A binder for this site on the DUF5004 domain-containing protein from Flavobacteriaceae faced a mixed chemical problem. The surface consisted largely of strands, with aromatic and aliphatic side chains lying among amides and charged groups. Covering nonpolar groups is generally favorable, but a polar group that loses its water needs another partner. All structures and binding outcomes described here were computed, not measured.

Target sequence: MKKNAFMCLAVLVTGIFITSCNSDDGGDCLGDFTGALTENEQKLTGTWILSSIVSIEEVDITDDGEDNPSNNIYAQYSDCQKSTFYTFNSDRTYQIGQSQSFEGCENVLTTEGTWQLSSQTLGMVRNCLLQNIVINFSADETNFYFSDNYTVTEVDGNTVQTDITFTYTLTP

The starting design, a 76-residue minibinder: SKEQYREVLEEYFAFLGLSVEEVLKNLDLSDEDEAEAFFAKRARKKGVPPIFEPIIPEFGVKSLREFVRKVAEILQ

Backbone model:
Amino acid sequence: MKKNAFMCLAVLVTGIFITSCNSDDGGDCLGDFTGALTENEQKLTGTWILSSIVSIEEVDITDDGEDNPSNNIYAQYSDCQKSTFYTFNSDRTYQIGQSQSFEGCENVLTTEGTWQLSSQTLGMVRNCLLQNIVINFSADETNFYFSDNYTVTEVDGNTVQTDITFTYTLTP
Amino acid sequence: SKEQYREVLEEYFAFLGLSVEEVLKNLDLSDEDEAEAFFAKRARKKGVPPIFEPIIPEFGVKSLREFVRKVAEILQ
């Protein structure tokens, strides 16, 4: 028995990339992150709930009839908006949810994909699309946070360009 | 990839109570000031944050102006 059955080995290779990717899929899709978590990555596992949003410039984003700009954007969020969360699992899956399906929070947007944390860079892949964020941990590692420069459209239509820091707190 | 961006955008529009058809019927996306005002008003009415973290992380937009431009790119 010559190994024309070994051409079956080539078939196995073909079967492998047919089921998961094109022929090594030279850049037509960013694949999922895989493999065991590093010690650094294990710090991020769990569910983290939005706990703070602070801007350098004051903004007013609520349509509450009051002209009260503030650096505390979190206080201007509704309860459903405050329930925004990240979950990072040890199997490298993640979920991001805004307005989870709790009572009174009818419209929920949930996204799912796979993640990795390389140094401080959190990579998230969903639908072959990659996003990277640079995150930091608090000293006690019960919070992670990230900052960027945003242009905020206030309730009155004015725009404010400001740095904003988002903080997420690990749930027990 | 362009179809994947369209899928993400349609999810976000549904979150705002919109469809692509409604957007294209009511907006000229090349008029960025009016499009920005439209999306800002709709987001506030639905209790959606005016800053796009983390709703559409794949777009990487940091302003409503950037969002409007991304929408125009996707829907052309």

The first variant changed binder Ala40 to Gly and Ile51 to Arg. Ala40, in helix 3, had no persistent contact, while Ile51, in the long loop that followed, rested against target Val152 and Phe166. Predicted affinity decreased, and the starting design remained the current lead. Gly40 made no lasting contact either, and Arg51 lay against target Tyr150 and Phe166. A charge probably suited this nonpolar patch poorly, although glycine could also have loosened the helix.

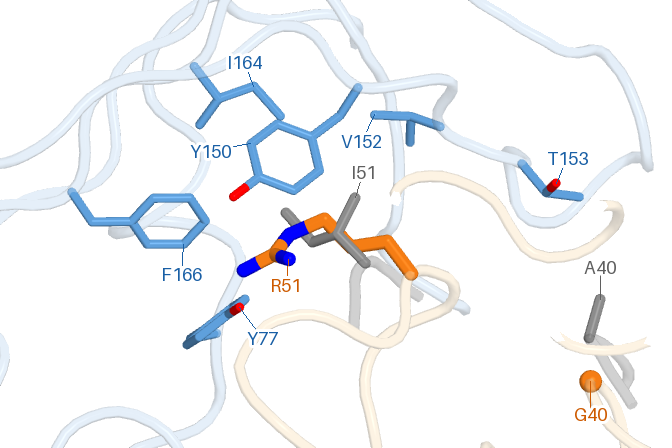
Ile51 to Arg and Ala40 to Gly, with old side chains in gray, new in orange, and target residues, including Tyr150, Val152 and Phe166, in blue. Only one of the repeated predictions is pictured each time, with dashes for its possible hydrogen bonds; a bond that most other predictions lack is treated as absent in the text.

In the binder loop, Pro54 to Ser was paired with Ile55 to Val. Pro54 had grazed target Tyr86, Ile96 and Tyr168, and Ile55 had leaned on Gln98. Predicted binding was stronger, making this the current lead. Ser54 brushed target Tyr150 and Phe166, Val55 stayed on Gln98, and binder Arg44 lost a hydrogen bond. These contacts did not explain the gain.

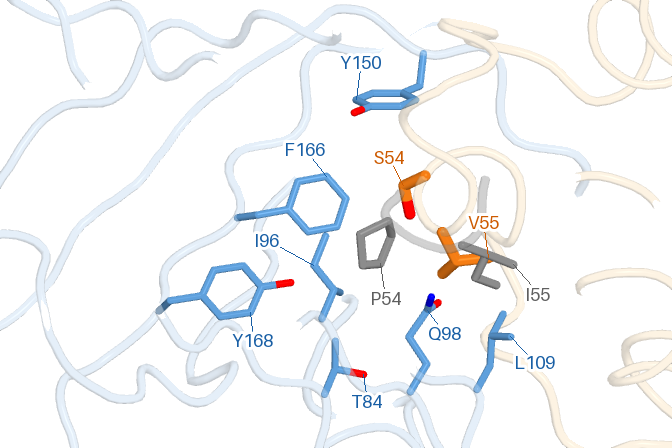
Pro54 to Ser and Ile55 to Val, near target Gln98, Tyr150 and Phe166.

Ile56 to Gly and Glu58 to Leu altered the same loop. Ile56 had no regular partner, whereas Glu58 formed a salt bridge with target Arg126 and touched Leu129. The variant underperformed the current lead by a wide margin in silico. The binder shifted, with Leu58 against target Gln131 and Gly56 still unengaged. Removing a polar partner for the arginine, making the loop more flexible, or both could have been responsible.

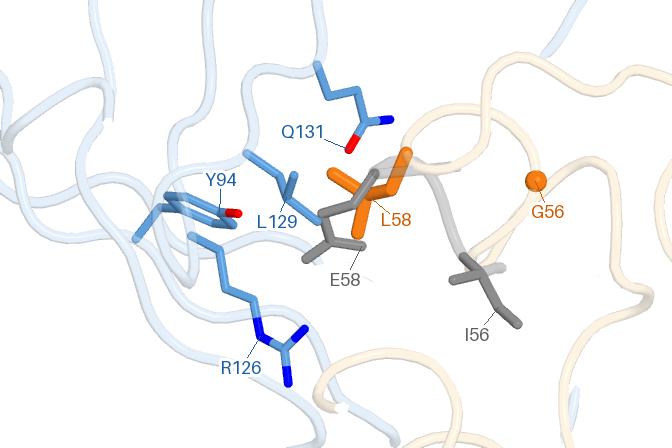
Glu58 to Leu and Ile56 to Gly, with target Arg126, Leu129 and Gln131.

The next variant combined Arg44 to Lys in helix 3 with Pro50 to Ile in the loop. Arg44 had contacted target Val155, and Pro50 had sat against Ile61 and Tyr77. Predicted binding was weaker. Lys44 made a salt bridge with target Asp63, but Ile50 only skimmed Thr153. The new ion pair apparently did not repay the lost packing of the rigid proline ring.

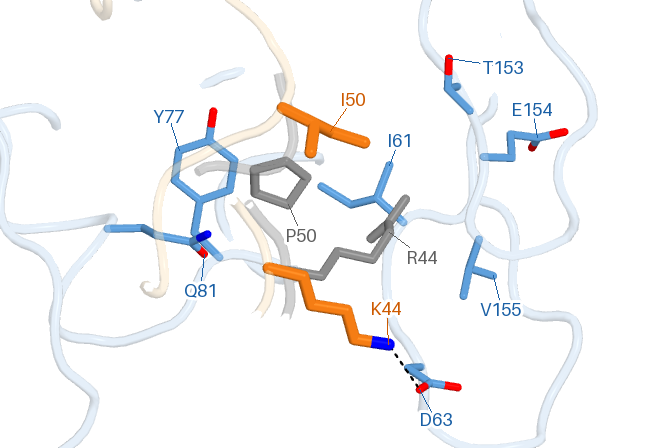
Arg44 to Lys and Pro50 to Ile, with target Ile61, Asp63, Tyr77 and Val155.

Val55 to Leu and Lys62 to Ile came next, both in the loop. Val55 had touched target Gln98. Lys62 had lain along target Asp148 and Tyr150, pairing its charge with the aspartate while its backbone hydrogen-bonded to that of Thr151. Predicted affinity decreased sharply. The binder could not be placed reliably, so no new contacts could be read, and the loss of lysine's charge was only a plausible cause.

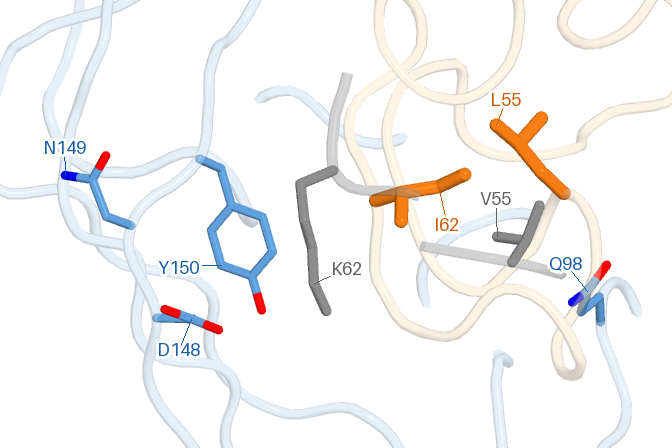
Lys62 to Ile and Val55 to Leu, with target Gln98, Asp148 and Tyr150.

Another variant changed Ala40 to His and Ile51 to Leu. In the current lead, Ala40 had no stable partner and Ile51 touched target Ile73. Predicted affinity increased, and both substitutions were carried forward. His40 reached target Thr153 and Val155 and hydrogen-bonded to the Glu154 backbone, while Leu51 nestled among target Ile73, Val152, Ile164 and Phe166. Histidine's reach and leucine's different branching may both have helped, but their contributions could not be separated.

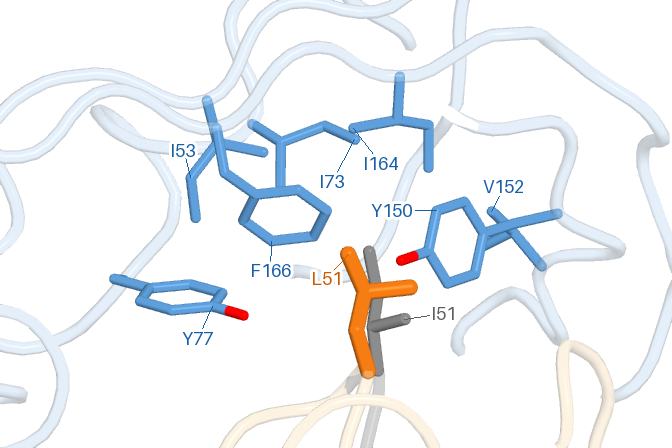
Ile51 to Leu, among target Ile73, Val152, Ile164 and Phe166.

Gly60 to Asp was then tried with Lys62 to Trp. Gly60, in the loop, had no consistent contact, while Lys62 engaged target Asp148, Tyr150 and Thr151. Predicted binding was much weaker. The binder moved, Trp62 settled against target Ile133, Phe146 and Tyr150, and Asp60 scarcely reached Gln131. Aromatic packing seemed a poor replacement for the salt bridge and backbone hydrogen bond, although losing a flexible glycine may also have mattered.

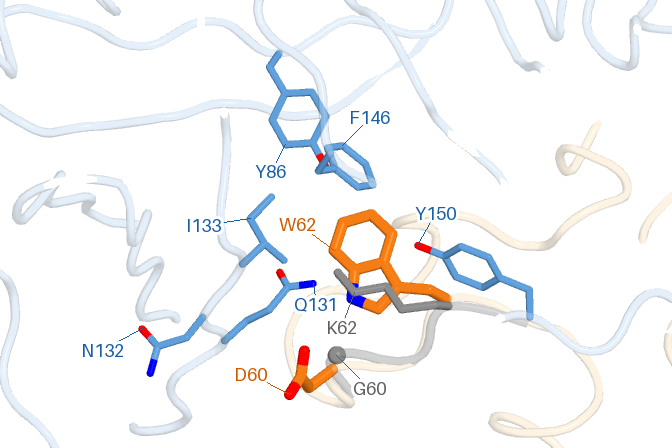
Lys62 to Trp and Gly60 to Asp, with the old binder overlaid on the new pose, near target Gln131, Ile133, Phe146 and Tyr150.

Glu7 to Asn and Glu11 to Thr, in helix 1, accompanied Leu51 to Trp. Glu7 had hydrogen-bonded to target Asn127, Glu11 had touched Leu109 and paired with Arg126, and Leu51 had occupied the nonpolar patch. This combination underperformed heavily in silico. Asn7 and Thr11 kept only glancing contact with those partners, and Trp51 lay on target Tyr77 and Phe166. The shorter helix residues probably lacked the reach or charge needed, and the indole may have been too bulky.

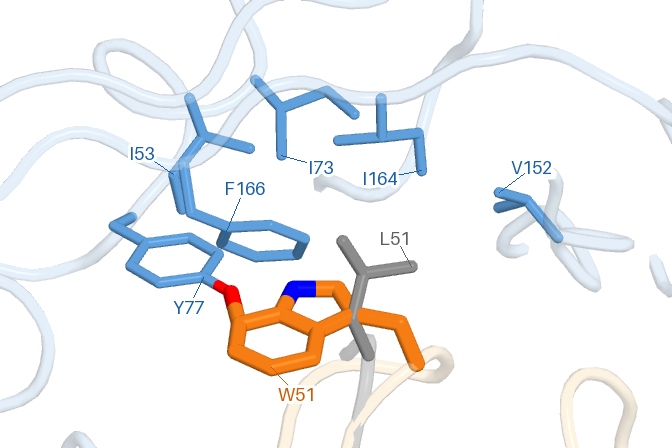
Leu51 to Trp, with target Ile73, Tyr77, Val152 and Phe166.

Val55 to Asn was combined with Lys62 to Leu. Val55 had met target Gln98 through packing and a backbone hydrogen bond, and Lys62 had held Asp148, Tyr150 and Thr151. A large decrease in predicted affinity followed. No trustworthy arrangement of the complex emerged, so contacts offered no explanation, but the result again cast suspicion on replacing the lysine.

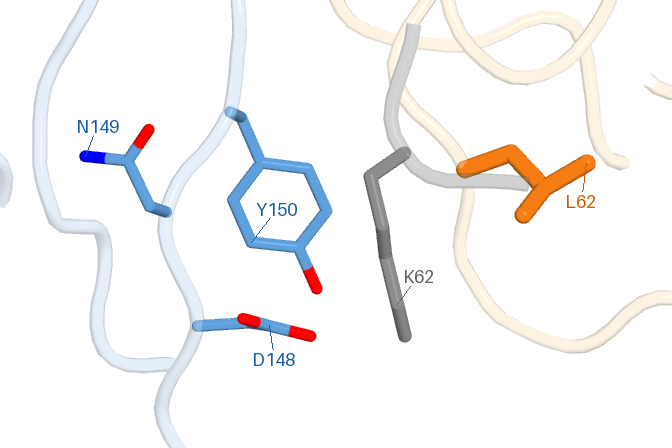
Lys62 to Leu, beside target Asp148, Asn149 and Tyr150.

The following variant carried Gln4 to Met in helix 1, Arg44 to Ser and Lys62 to Leu. On the target, Gln4 had contacted Asn127 and Leu129, Arg44 had touched Asp63 and Val155 and bonded to the Ile61 backbone, and Lys62 had paired with Asp148. Predicted binding was far weaker. In a shifted complex, Met4 met target Cys29, Cys128 and Leu129, Ser44 had no lasting partner, and Leu62 only brushed Tyr150. The repeated losses suggested that binder Lys62 was an anchor, though it was never changed alone.

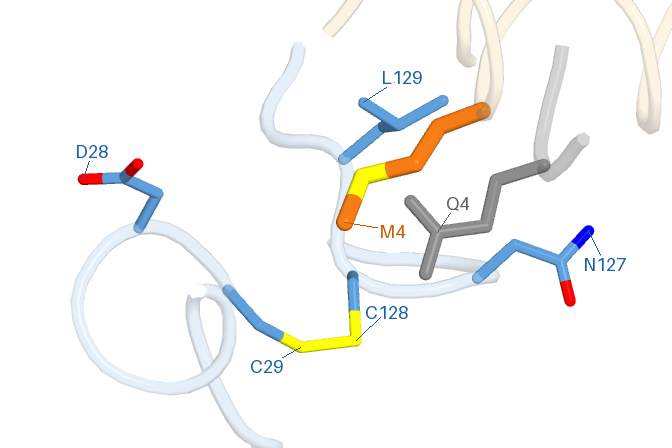
Gln4 to Met, near target Cys29, Cys128 and Leu129.

Lys46 to Tyr, in helix 3, came with the reversion of Ser54 to Pro. Lys46 had rested on target Gln100, and Ser54 had grazed Phe166. Predicted affinity was essentially unchanged, so neither was kept. Tyr46 contacted target Gln100 and Phe102 and made backbone hydrogen bonds with Ser101 and Phe102, while Pro54 skimmed Tyr86 and Tyr150. Contacts lost by binder Arg44 and Leu51 may have offset these additions.

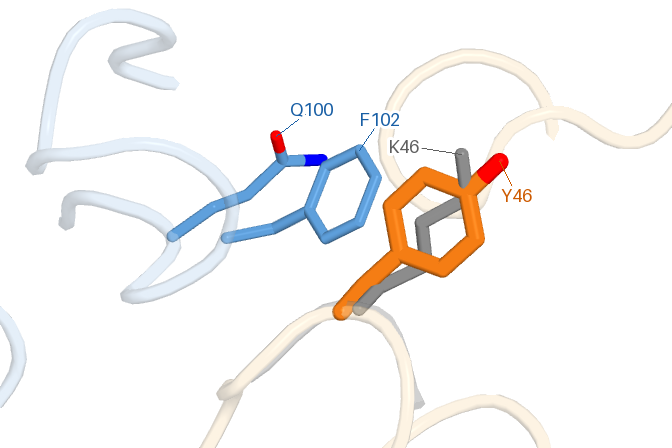
Lys46 to Tyr, beside target Gln100 and Phe102.

The loop then received Val48 to His, Leu51 to Trp and Val55 to Tyr. The valine backbones had hydrogen-bonded to target Gln81 and Gln98, respectively, and Leu51 had filled the nonpolar patch. In silico, the variant fell far short, underperforming the current lead. His48 bonded to target Gln100, Trp51 exchanged Val152 for Tyr150, and Tyr55 hardly reached Gln98 and Leu109. Three larger side chains may have distorted the loop, which lost both of those backbone bonds.

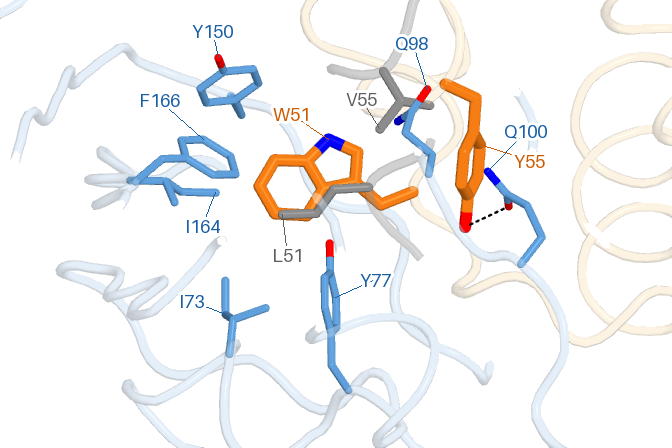
Leu51 to Trp and Val55 to Tyr, with target Ile73, Gln98, Tyr150 and Phe166.

Phe15 to Ser, in helix 1, was joined by Arg44 to Lys and Glu58 to Tyr. On the target, Phe15 had covered Gln98, Gln100 and Leu109, Arg44 had met Ile61, Asp63 and Val155, and Glu58 had paired with Arg126. Predicted affinity decreased greatly. The binder repositioned, with Ser15 touching only target Gln100, Lys44 pairing with Asp63, and Tyr58 lying on Leu109 and Thr111. Losing the phenyl ring and a polar partner for the target arginine seemed the likeliest costs.

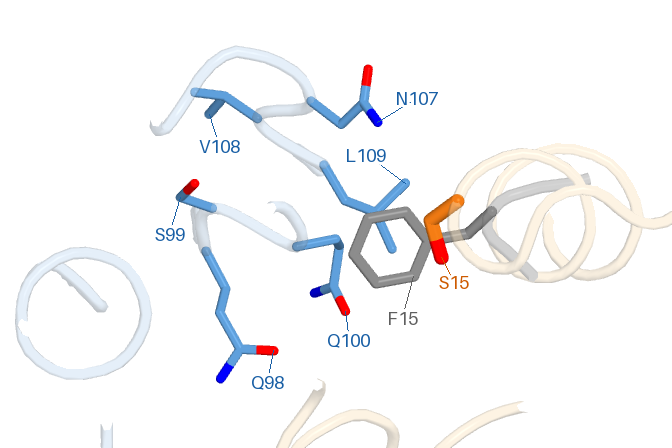
Phe15 to Ser, with target Gln98, Gln100 and Leu109.

Next came Gln4 to His and Glu58 to Gln. Gln4 had touched target Leu129 and bonded through its backbone to Asn127, and Glu58 had formed its salt bridge with Arg126. Predicted binding stayed about the same, and the current lead stood. His4 kept those contacts and added target Cys128. Gln58 lay against target Arg126 and hydrogen-bonded to Tyr94 and, through its backbone, Gln131. The charge at binder position 58 thus appeared dispensable when hydrogen bonds replaced it.

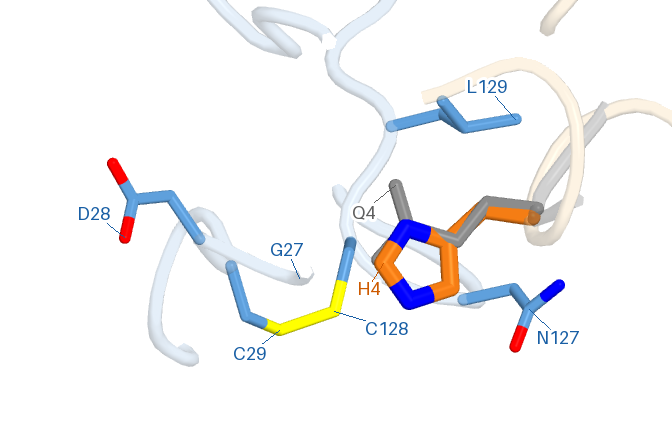
Gln4 to His, near target Asn127, Cys128 and Leu129.

Lys46 to Arg was tested with two loop substitutions, Glu53 to Phe and Pro57 to Asn. Lys46 had touched target Gln100, Glu53 had grazed Thr151, and Pro57 had rested on Gln131. The variant outperformed the current lead in silico and replaced it. Arg46 hydrogen-bonded to target Gln100 and, backbone to backbone, to Phe102. Phe53 had no persistent contact, and Asn57 stayed on target Gln131. The added hydrogen bonds, including one from the binder's Leu51 backbone to target Tyr77, may have helped, but no single substitution could be credited.

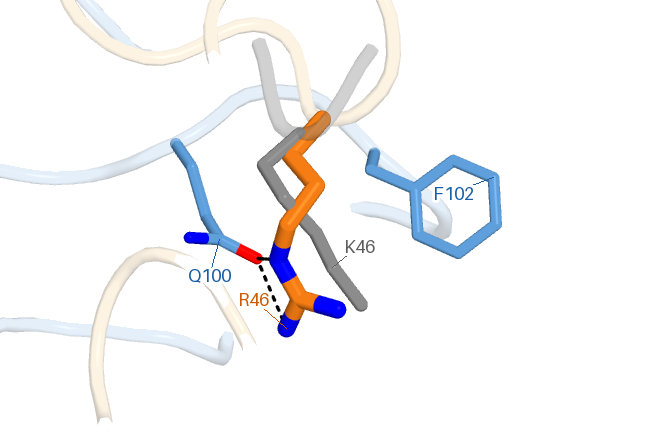
Lys46 to Arg, beside target Gln100 and Phe102.

Val8 to Ile in helix 1 was paired with Leu64 to Glu in helix 4. The old residues had touched target Asn127 and Thr153, respectively. Predicted affinity held level, and neither substitution was adopted. Ile8 contacted target Arg126, while Glu64 remained on Thr153, suggesting that neither position demanded an exact fit.

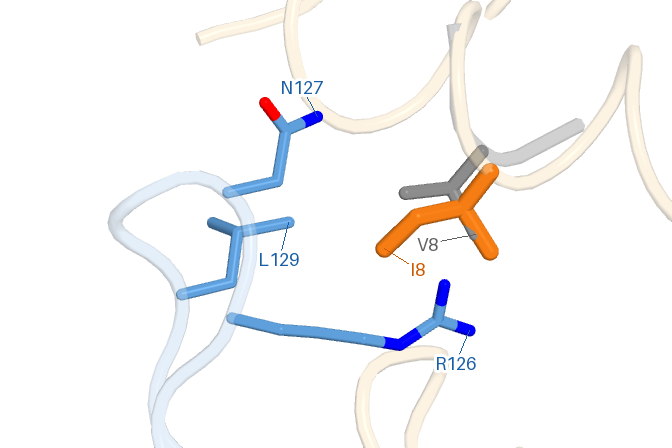
Val8 to Ile, near target Arg126, Asn127 and Leu129.

Val8 to Ser was combined with Val55 to Gln. Val8 had contacted target Asn127, and Val55 by now lay against Tyr150 and Phe166. There was no appreciable change in predicted binding, and the current lead was retained. Ser8 hydrogen-bonded to target Asn127, while Gln55 bonded to Tyr86 and touched Gln98. Polar contacts apparently compensated for the lost packing.

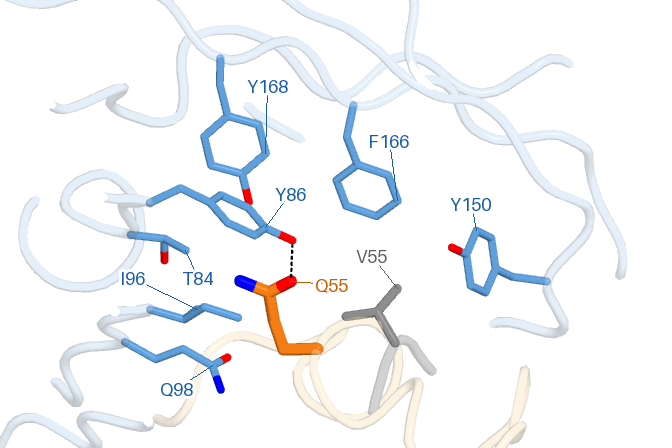
Val55 to Gln, with target Tyr86, Gln98, Tyr150 and Phe166.

The best design overall carried Ala40 to His, Lys46 to Arg, Ile51 to Leu, Glu53 to Phe, Pro54 to Ser, Ile55 to Val and Pro57 to Asn. Its predicted binding was far stronger than that of the starting design, and its interface was modelled with confidence.

Final sequence: SKEQYREVLEEYFAFLGLSVEEVLKNLDLSDEDEAEAFFHKRARKRGVPPLFFSVINEFGVKSLREFVRKVAEILQ

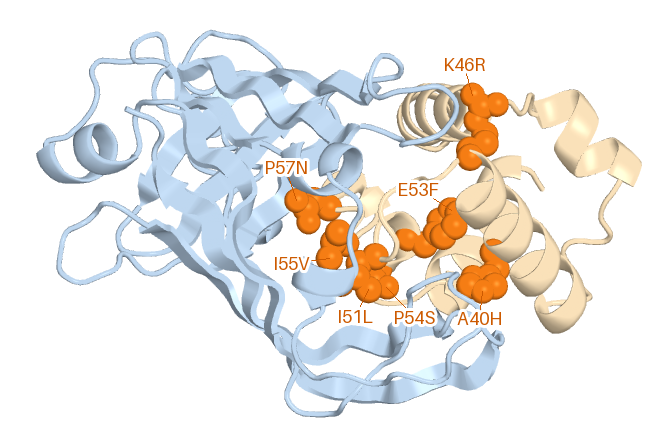
The whole final complex, with the target in pale blue, the binder in pale orange and the side chains that differ from the start as orange spheres.

Because substitutions came in groups, the preferences of this target remained inferences. In the binder loop, the predictions favored a medium-sized aliphatic residue such as Leu51 against target Ile73, Val152 and Phe166, Pro50 against Ile61 and Tyr77, and a long, positive Lys62 across Tyr150 to Asp148. In helix 1, they favored an acidic Glu11 for target Arg126, a hydrogen-bonding Glu7 for Asn127 and an aromatic Phe15 over Leu109. In helix 3, they favored polar side chains with reach: His40 for the target Glu154 backbone, Arg44 for Asp63 and Arg46 for Gln100.

Binder position 58 accepted Glu or Gln, position 55 accepted Val or Gln, and positions 8 and 64 appeared tolerant. The predictions disfavored designs with Arg or Trp at binder position 51, hydrophobic or aromatic replacements at 58 or 62, or small side chains at 11, 15 or 44.